Client: The target is large ribosomal subunit protein uL22 from Oleidesulfovibrio alaskensis: MQAKATAKFVRVSPRKARLVAQNVKGKPVEDAMNILRFTPQKAGGLIFKVMHSALANAEQLPGIDVDAMVVKQVIINEGPTWKRFLPRSMGRANRILKRTSHITVILEES

The starting antibody Fv, numbered sequentially along each chain, is: VH: EVQLVQSGAEVKKPGSSVKVSCKASGYTFTSSIMHWVRQAPGQGLEWIGEILVKNDIAKYNQKFKDRATLTVDKSTSTAYMELSSLRSEDTAVYYCARELFGGYFSGLDVWGQGTLVTVSS VL: DIQMTQSPSSVSASVGDRVTITCKASQSVSFTLAWYQQKPGKSPKLLIYKVNRLGSGVPSRFSDSGSGTDFTLTISSLQPEDFATYFCQQSLDEPFTFGGGTKVEIK

Folding the sequences together gives this model.
Amino acid sequence: MQAKATAKFVRVSPRKARLVAQNVKGKPVEDAMNILRFTPQKAGGLIFKVMHSALANAEQLPGIDVDAMVVKQVIINEGPTWKRFLPRSMGRANRILKRTSHITVILEES
Amino acid sequence: EVQLVQSGAEVKKPGSSVKVSCKASGYTFTSSIMHWVRQAPGQGLEWIGEILVKNDIAKYNQKFKDRATLTVDKSTSTAYMELSSLRSEDTAVYYCARELFGGYFSGLDVWGQGTLVTVSS
Amino acid sequence: DIQMTQSPSSVSASVGDRVTITCKASQSVSFTLAWYQQKPGKSPKLLIYKVNRLGSGVPSRFSDSGSGTDFTLTISSLQPEDFATYFCQQSLDEPFTFGGGTKVEIK
């Protein structure tokens, strides 16, 4: 049995999110939640929120043992990249790229 | 068998610091998160912060971030909470409380006996 | 900060009564709520966590319900040892705030 949740358009780069996601893949969900809670990178808190939603969805399933669930997958898809322009002296503009991600967490009963 | 034993009551003057100890026994200290909670006389409970014992990573209630310091000594299985720049409103009972790492939000299942800190001039 | 509002602030009840205490969060905390019992001069004791998971040695007369913002602790048949103050706590977002407490008193 599986449970999942997705957050779209999250303000974190896919590369940074994937680095954090690797730390929790395959782990018991409760261990993964604690790892993310104490992860200093921004993606830690963002993946935590998605994983919490997936676990809440799992609690609603009849007959599921949430204490036996593991992190099956953390899927990070690239979202839109937002462009921002900051004025510079002498009229030049500077471009800043704001990358986004779509984060999906899939939990599976082990 | 699982116990958290705290240091004794303290009387402090405003502007000073206090360091409360919390000695753990009966379980694997490094498999836990230690929380600190205080209770002013006749008042409710206020969360100060937490420390992940294994990695020595502390997180704080923003209210205390500039004044509180959480540390651990793994060799003695002891957690410490230091609060600086004490004021009279810091008069409270200070508790340590355990959360097991491998059971996300299993609650604070073991509490110390509390340490009364009185701040008076 | 997520504010936790308990009601009532106190309740007078007799042994054998059914007692309900509510806890409301200022925003959703999903299922990350715990209940604690505290007797005068004593440390808090964990009663329930993650909605309806009883702490060690906690009698089955204690139960809770709810999710999101509204939670209820129920004592199905009040016993003499249950006269105490009860607190809820959320652990979704720091700071992990407590409710103001509900004192259960003998009538």

Consultant: Every structure and binding outcome here is computed rather than measured.

Client: True or false: with VL F31Y, the binder no longer binds as well as the starting design.

Consultant: False; it is predicted to bind about as well. VL Phe31 rests against target His52, Leu55 and Ala56. Tyrosine keeps Leu55 and reaches target Glu59, which loses its salt bridge to VL Arg53. These changes may cancel out, and the start remains the running best.

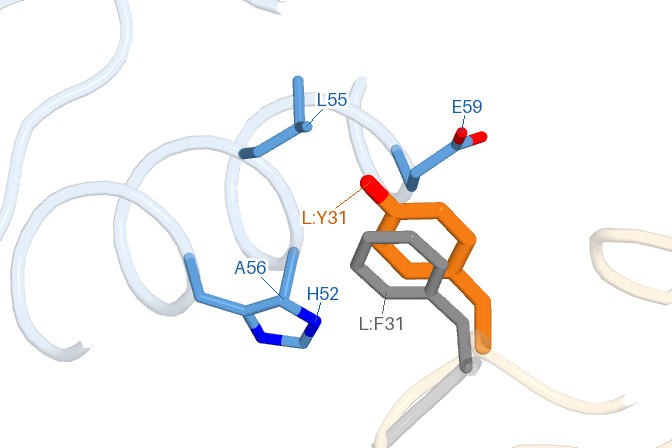
VL F31Y, with the old side chain gray, the new one orange, and target His52, Leu55, Ala56 and Glu59 blue. These views use one predicted model apiece and draw its polar contacts as dashes; some don't hold up in repeat predictions, and the text doesn't count them.

Client: Before I put VL K50Y on the order sheet, does it hurt binding?

Consultant: Yes, predicted binding suffers badly. VL Lys50 forms a salt bridge with target Glu30, and with tyrosine no reliable binding pose emerges. That charge pair probably helps anchor the antibody.

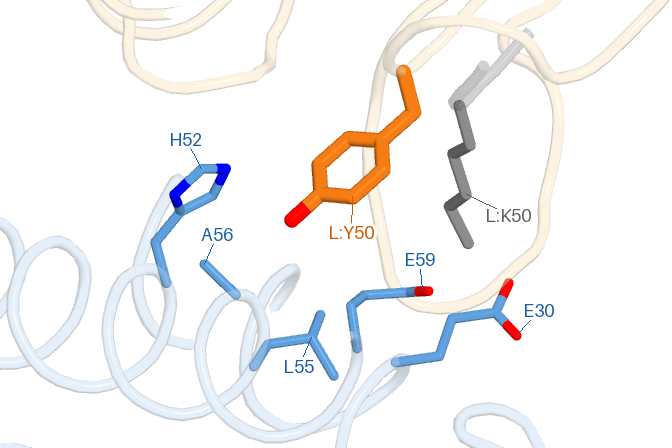
VL K50Y with target Glu30, His52 and Leu55.

Client: Gain, loss or no change from VH L52I with VL F31D?

Consultant: A large predicted loss. VH Leu52 ordinarily touches target Phe38, and VL Phe31 covers target Leu55, but this design has no dependable pose. Aspartate may suit that hydrophobic patch poorly, though either mutation could be responsible.

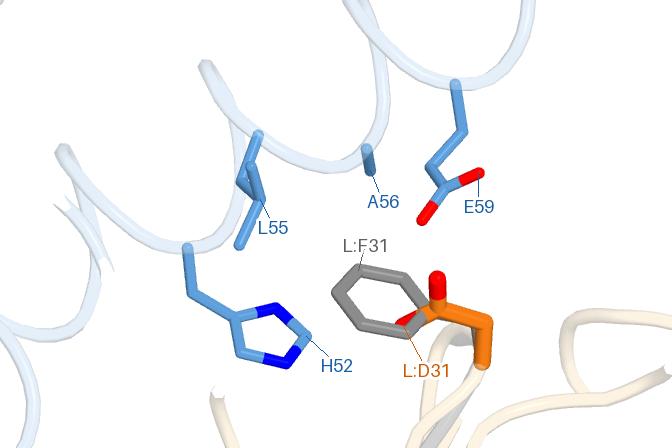
VL F31D laid onto the earlier pose, with target His52, Leu55 and Ala56.

Client: True or false: VH Y104Q binds less well than the running best.

Consultant: True, as modelled. VH Tyr104 spans target Glu30, Met33, Asn34, Phe48 and His52, whereas glutamine reaches only Met33 and Leu55. VH Phe101 also loses its backbone hydrogen bond to Asn34. A slim amide apparently cannot replace the broad ring.

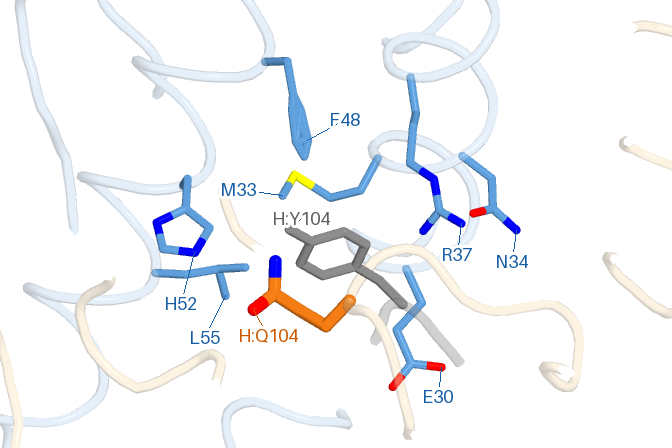
VH Y104Q with target Met33, Asn34, Phe48 and His52.

Client: Before I order VL F31Q with VL K50S, do they hurt?

Consultant: Yes, predicted binding is far weaker. The pair removes both the ring against target Leu55 and the charge facing target Glu30. No trustworthy pose remains to show which matters more.

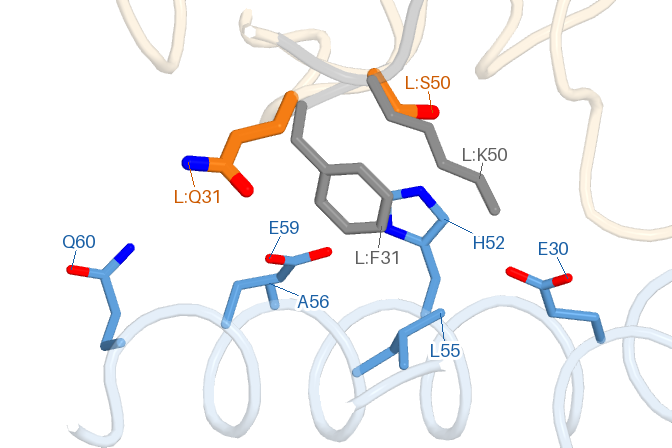
VL F31Q and K50S laid onto the earlier pose, with target Glu30, His52 and Leu55.

Client: Gain, loss or no change from VH L52Y with VL F31Q?

Consultant: A predicted loss. VH Tyr52 still meets target Phe38, but VL Gln31 leaves target His52, Leu55 and Ala56 and only grazes Glu59. That lost packing is a plausible cause, although the mutations are not separated.

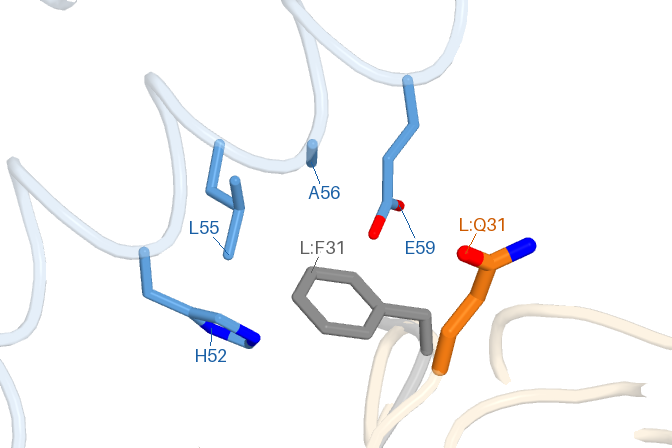
VL F31Q with target His52, Leu55 and Glu59.

Client: True or false: VH I33Y weakens binding.

Consultant: True, and the computed drop is large. VH Ile33 sits against target Phe38, as do VH Leu52 and Ile57. Tyrosine yields no convincing pose, perhaps because it overcrowds that cluster.

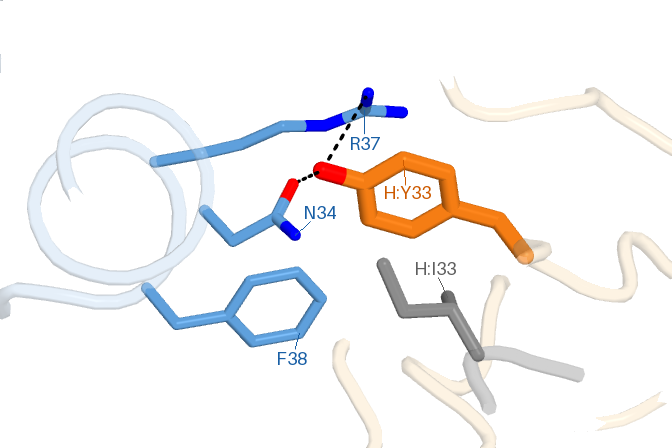
VH I33Y with target Asn34, Arg37 and Phe38.

Client: Before VH G103K and VL T32F go on the order sheet, do they hurt?

Consultant: No, they are predicted to help, and both enter the running best. VH Gly103 merely brushes target Glu30, while Lys103 makes a backbone hydrogen bond to target Asn34. VL Thr32 touches target His52, while Phe32 lies against target Met33 and Leu55, hydrophobic partners suited to a ring. Either mutation could supply the gain.

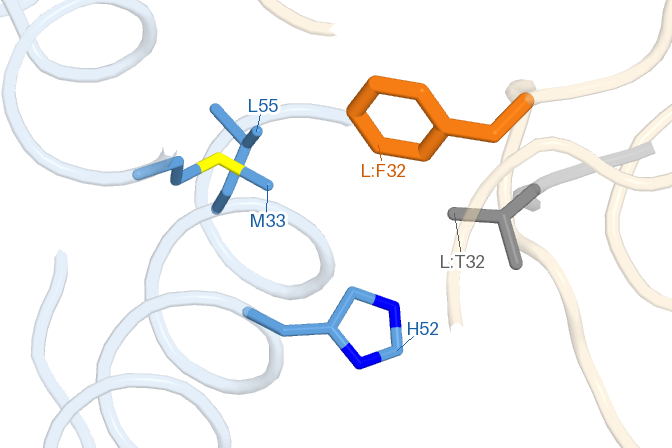
VL T32F with target Met33, His52 and Leu55.

Client: Gain, loss or no change from VL F96E?

Consultant: A loss, by prediction. VL Phe96 leans on target Arg37, and glutamate forms a salt bridge there instead. Meanwhile, VH Gly102 loses its backbone hydrogen bond to target Asn34, and VL Phe32 leaves target Met33. Arg37 has acidic partners in VH Glu50 and Glu99 from the start, so another may be worth less than the ring.

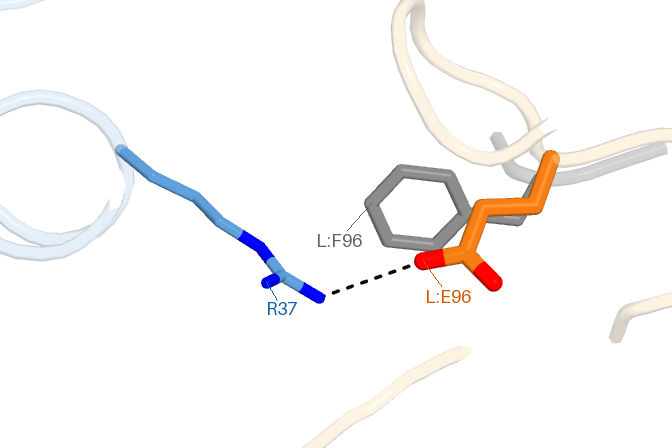
VL F96E with target Arg37.

Client: True or false: VH L52Y with VH K103Y falls short of the running best.

Consultant: True, it is expected to bind far less well. VH Tyr52 keeps target Phe38 and adds Asn34. VH Tyr103 trades the backbone bond to Asn34 for target Glu30, Leu55 and a hydrogen bond to Asp67. The pose shifts and VH Tyr104 leaves target Asn34 and Arg37, so the new contacts may displace better ones.

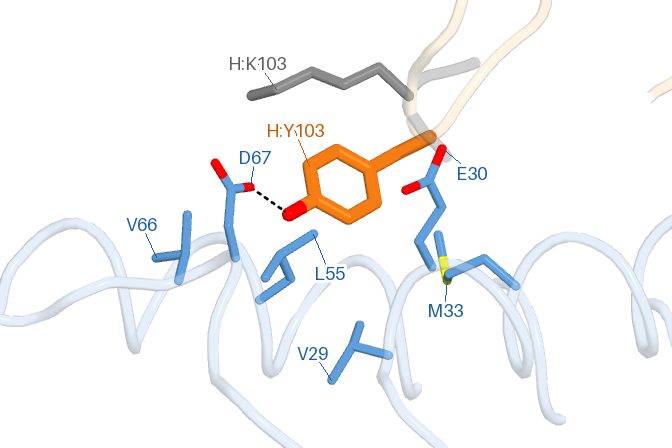
VH K103Y with target Glu30, Leu55 and Asp67, the old binder laid onto the new pose.

Client: Before I order VL F31M with VL F96Q, does binding suffer?

Consultant: Yes, in the prediction it does. VL Phe31 now covers target Leu55 and Val66, but methionine only skims target Glu59. VL Gln96 hardly reaches target Arg37, where the phenylalanine packs. Losing either ring could explain the decline.

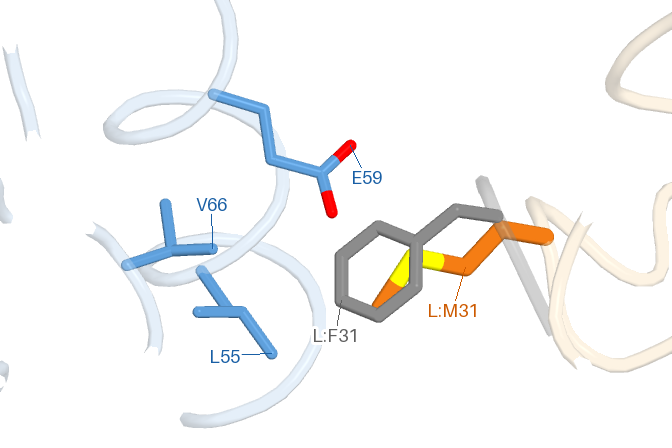
VL F31M with target Leu55, Glu59 and Val66.

Client: Gain, loss or no change from VH G102Y with VL F96L?

Consultant: A modelled loss. VH Tyr102 gives up glycine's backbone hydrogen bond to target Asn34 for glancing contacts, and VL Leu96 lets go of target Arg37. The loop may need glycine's flexibility, or Arg37 may prefer a flat neighbour.

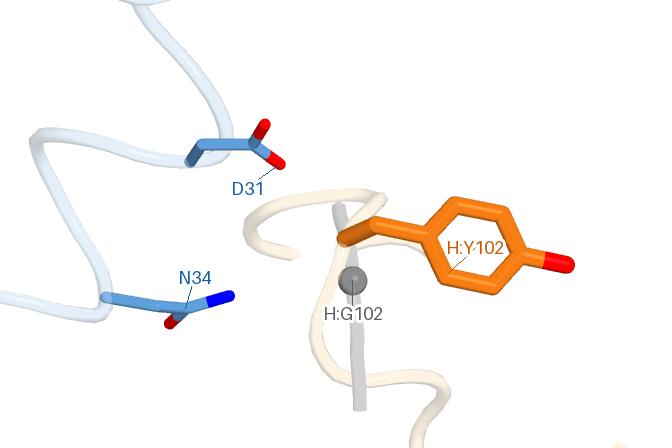
VH G102Y with target Asp31 and Asn34.

Client: True or false: VL F31Y with VL L92I weakens binding.

Consultant: False; predicted binding improves, making this the running best. VL Tyr31 keeps target Leu55 and Val66, adds Glu59 and hydrogen-bonds to Glu30, presumably through its hydroxyl. VL Ile92 retains leucine's contact with target His52 and adds Phe48. F31Y alone is about neutral in the starting design, but its surroundings now differ, so L92I cannot take sole credit.

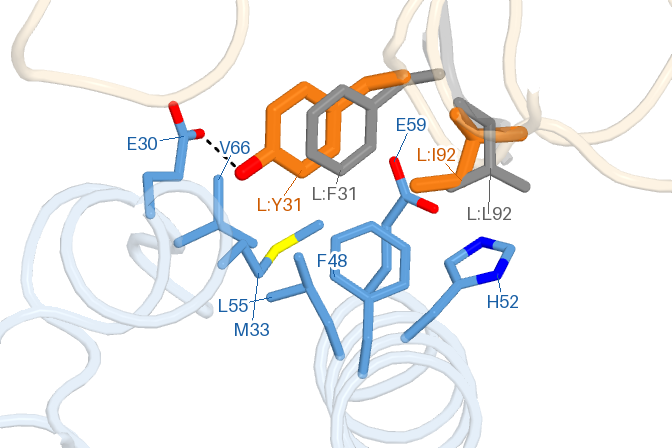
VL F31Y and L92I with target Glu30, Phe48, His52 and Leu55.

Client: Before I order VL K50T with VL I92R, do they hurt?

Consultant: Yes, expected binding falls steeply. VL Arg92 hydrogen-bonds to target His52 and Ser53 but gives up Phe48, and VL Thr50 forfeits the salt bridge to target Glu30. The other replacements of VL Lys50 also fare badly, making that bridge the likelier cause.

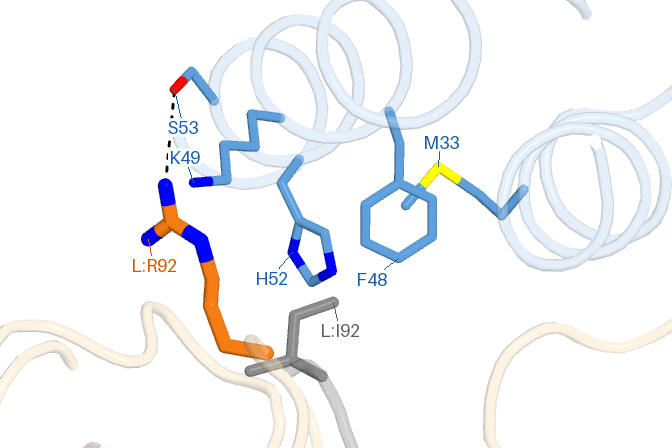
VL I92R with target Phe48, His52 and Ser53.

Client: Gain, loss or no change from VL F32L with VL R53A?

Consultant: A large computed loss. In the running best, VL Phe32 contacts target Glu30, Met33 and Leu55, and VL Arg53 pairs with target Asp67. Neither replacement holds a steady contact, so lost packing and lost charge pairing may both contribute.

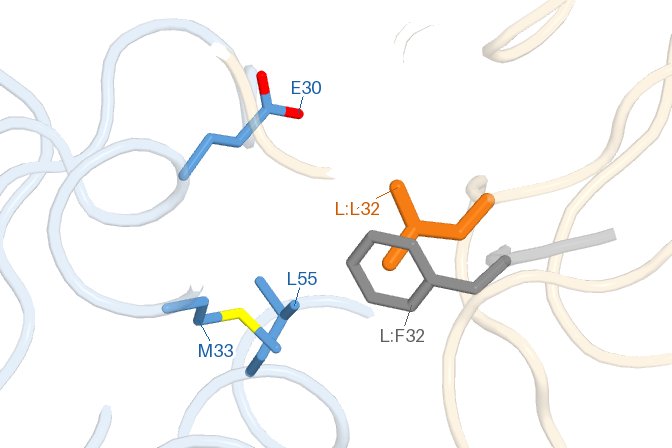
VL F32L with target Glu30, Met33 and Leu55.

Client: True or false: VL R53G with VL I92W binds less well than the running best.

Consultant: True, by a wide predicted margin. VL Gly53 cannot bridge to target Asp67, and VL Trp92 keeps target His52 but loses Phe48. The antibody shifts, possibly from the missing anchor or the added bulk, and a new salt bridge between VL Asp93 and target Lys49 does not compensate.

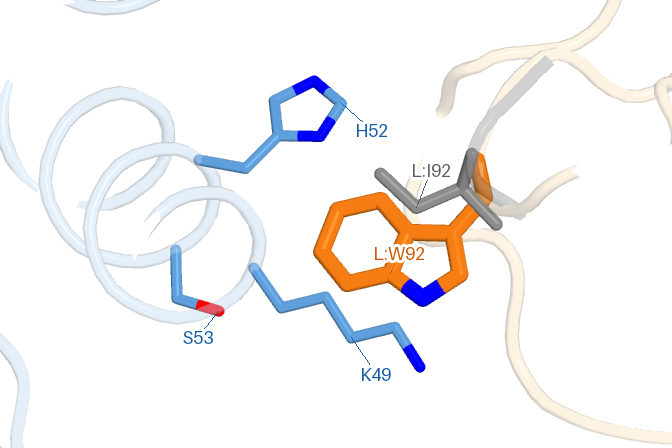
VL I92W with target Lys49, His52 and Ser53, the old binder laid onto the new pose.

Client: Before I put VL D93Y on the order sheet, does it hurt?

Consultant: No, it is predicted to help, and it joins the running best. VL Asp93 has no lasting target contact, whereas tyrosine nestles against target Phe48 and His52 and hydrogen-bonds to the histidine. A ring with a polar tip seems well suited there. The third VH loop also rearranges its contacts: Phe105 gains target Met33 and Asn34, while Phe101 leaves target Asn34 and Phe38.

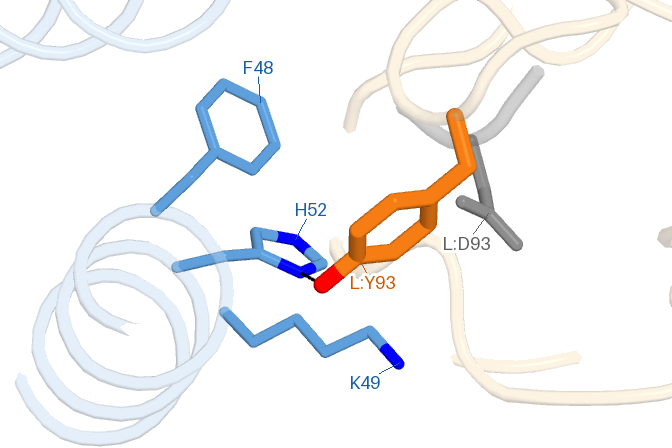
VL D93Y with target Phe48, Lys49 and His52.

Client: Gain, loss or no change from VL E94Y with VL F96S?

Consultant: A predicted loss. VL Glu94 forms a salt bridge with target Arg37, and VL Phe96 lies against the same arginine. Tyrosine scarcely reaches it and serine makes no stable contact, which probably leaves Arg37 less well held.

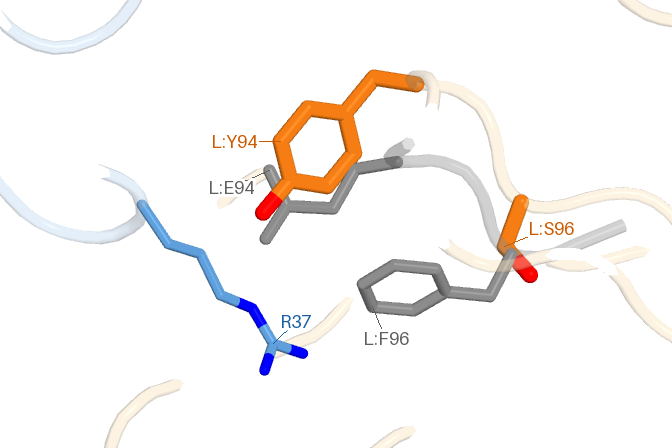
VL E94Y and F96S with target Arg37.

Client: Which design is best overall?

Consultant: The one carrying VH G103K and VL F31Y, T32F, L92I and D93Y. It is predicted to bind far better than the start, with a confidently modelled interface. Its sequence is: VH: EVQLVQSGAEVKKPGSSVKVSCKASGYTFTSSIMHWVRQAPGQGLEWIGEILVKNDIAKYNQKFKDRATLTVDKSTSTAYMELSSLRSEDTAVYYCARELFGKYFSGLDVWGQGTLVTVSS VL: DIQMTQSPSSVSASVGDRVTITCKASQSVSYFLAWYQQKPGKSPKLLIYKVNRLGSGVPSRFSDSGSGTDFTLTISSLQPEDFATYFCQQSIYEPFTFGGGTKVEIK

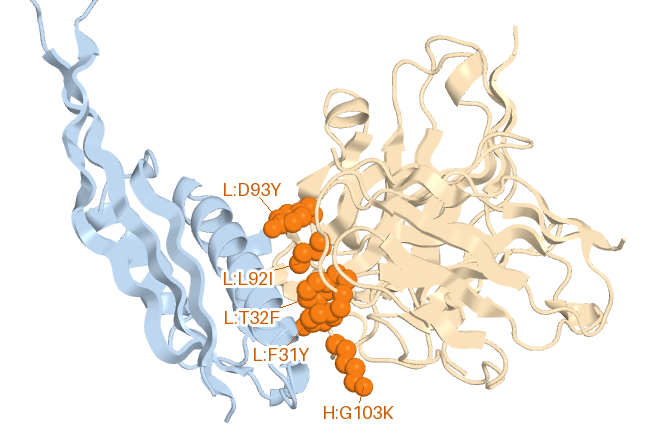
The final complex, with the target pale blue, the binder pale orange and the mutated side chains as orange spheres.

Client: What does this target want from a binder?

Consultant: The predictions favor hydrophobic cover over target Met33, Phe48, His52 and Leu55, supplied by VL Tyr31, Phe32, Ile92 and Tyr93 and VH Phe105, with the ring of VH Tyr104 nearby at target Asn34. The VL tyrosines also hydrogen-bond to target Glu30 and His52. Around target Phe38, the favored design keeps aliphatic VH Ile33, Leu52 and Ile57.

They also favor matched charges: VL Lys50 with target Glu30, VL Arg53 with target Asp67, and VH Glu50, VH Glu99 and VL Glu94 around target Arg37, beside aromatic VL Phe96.

They argue against removing those salt bridges, putting tyrosine at VH 33, or giving up the rings at VH 104 and VL 31, 32 and 96, though several of these warnings rest on paired mutations. A new hydrogen bond or salt bridge does not ensure better predicted binding when established contacts are lost along with it.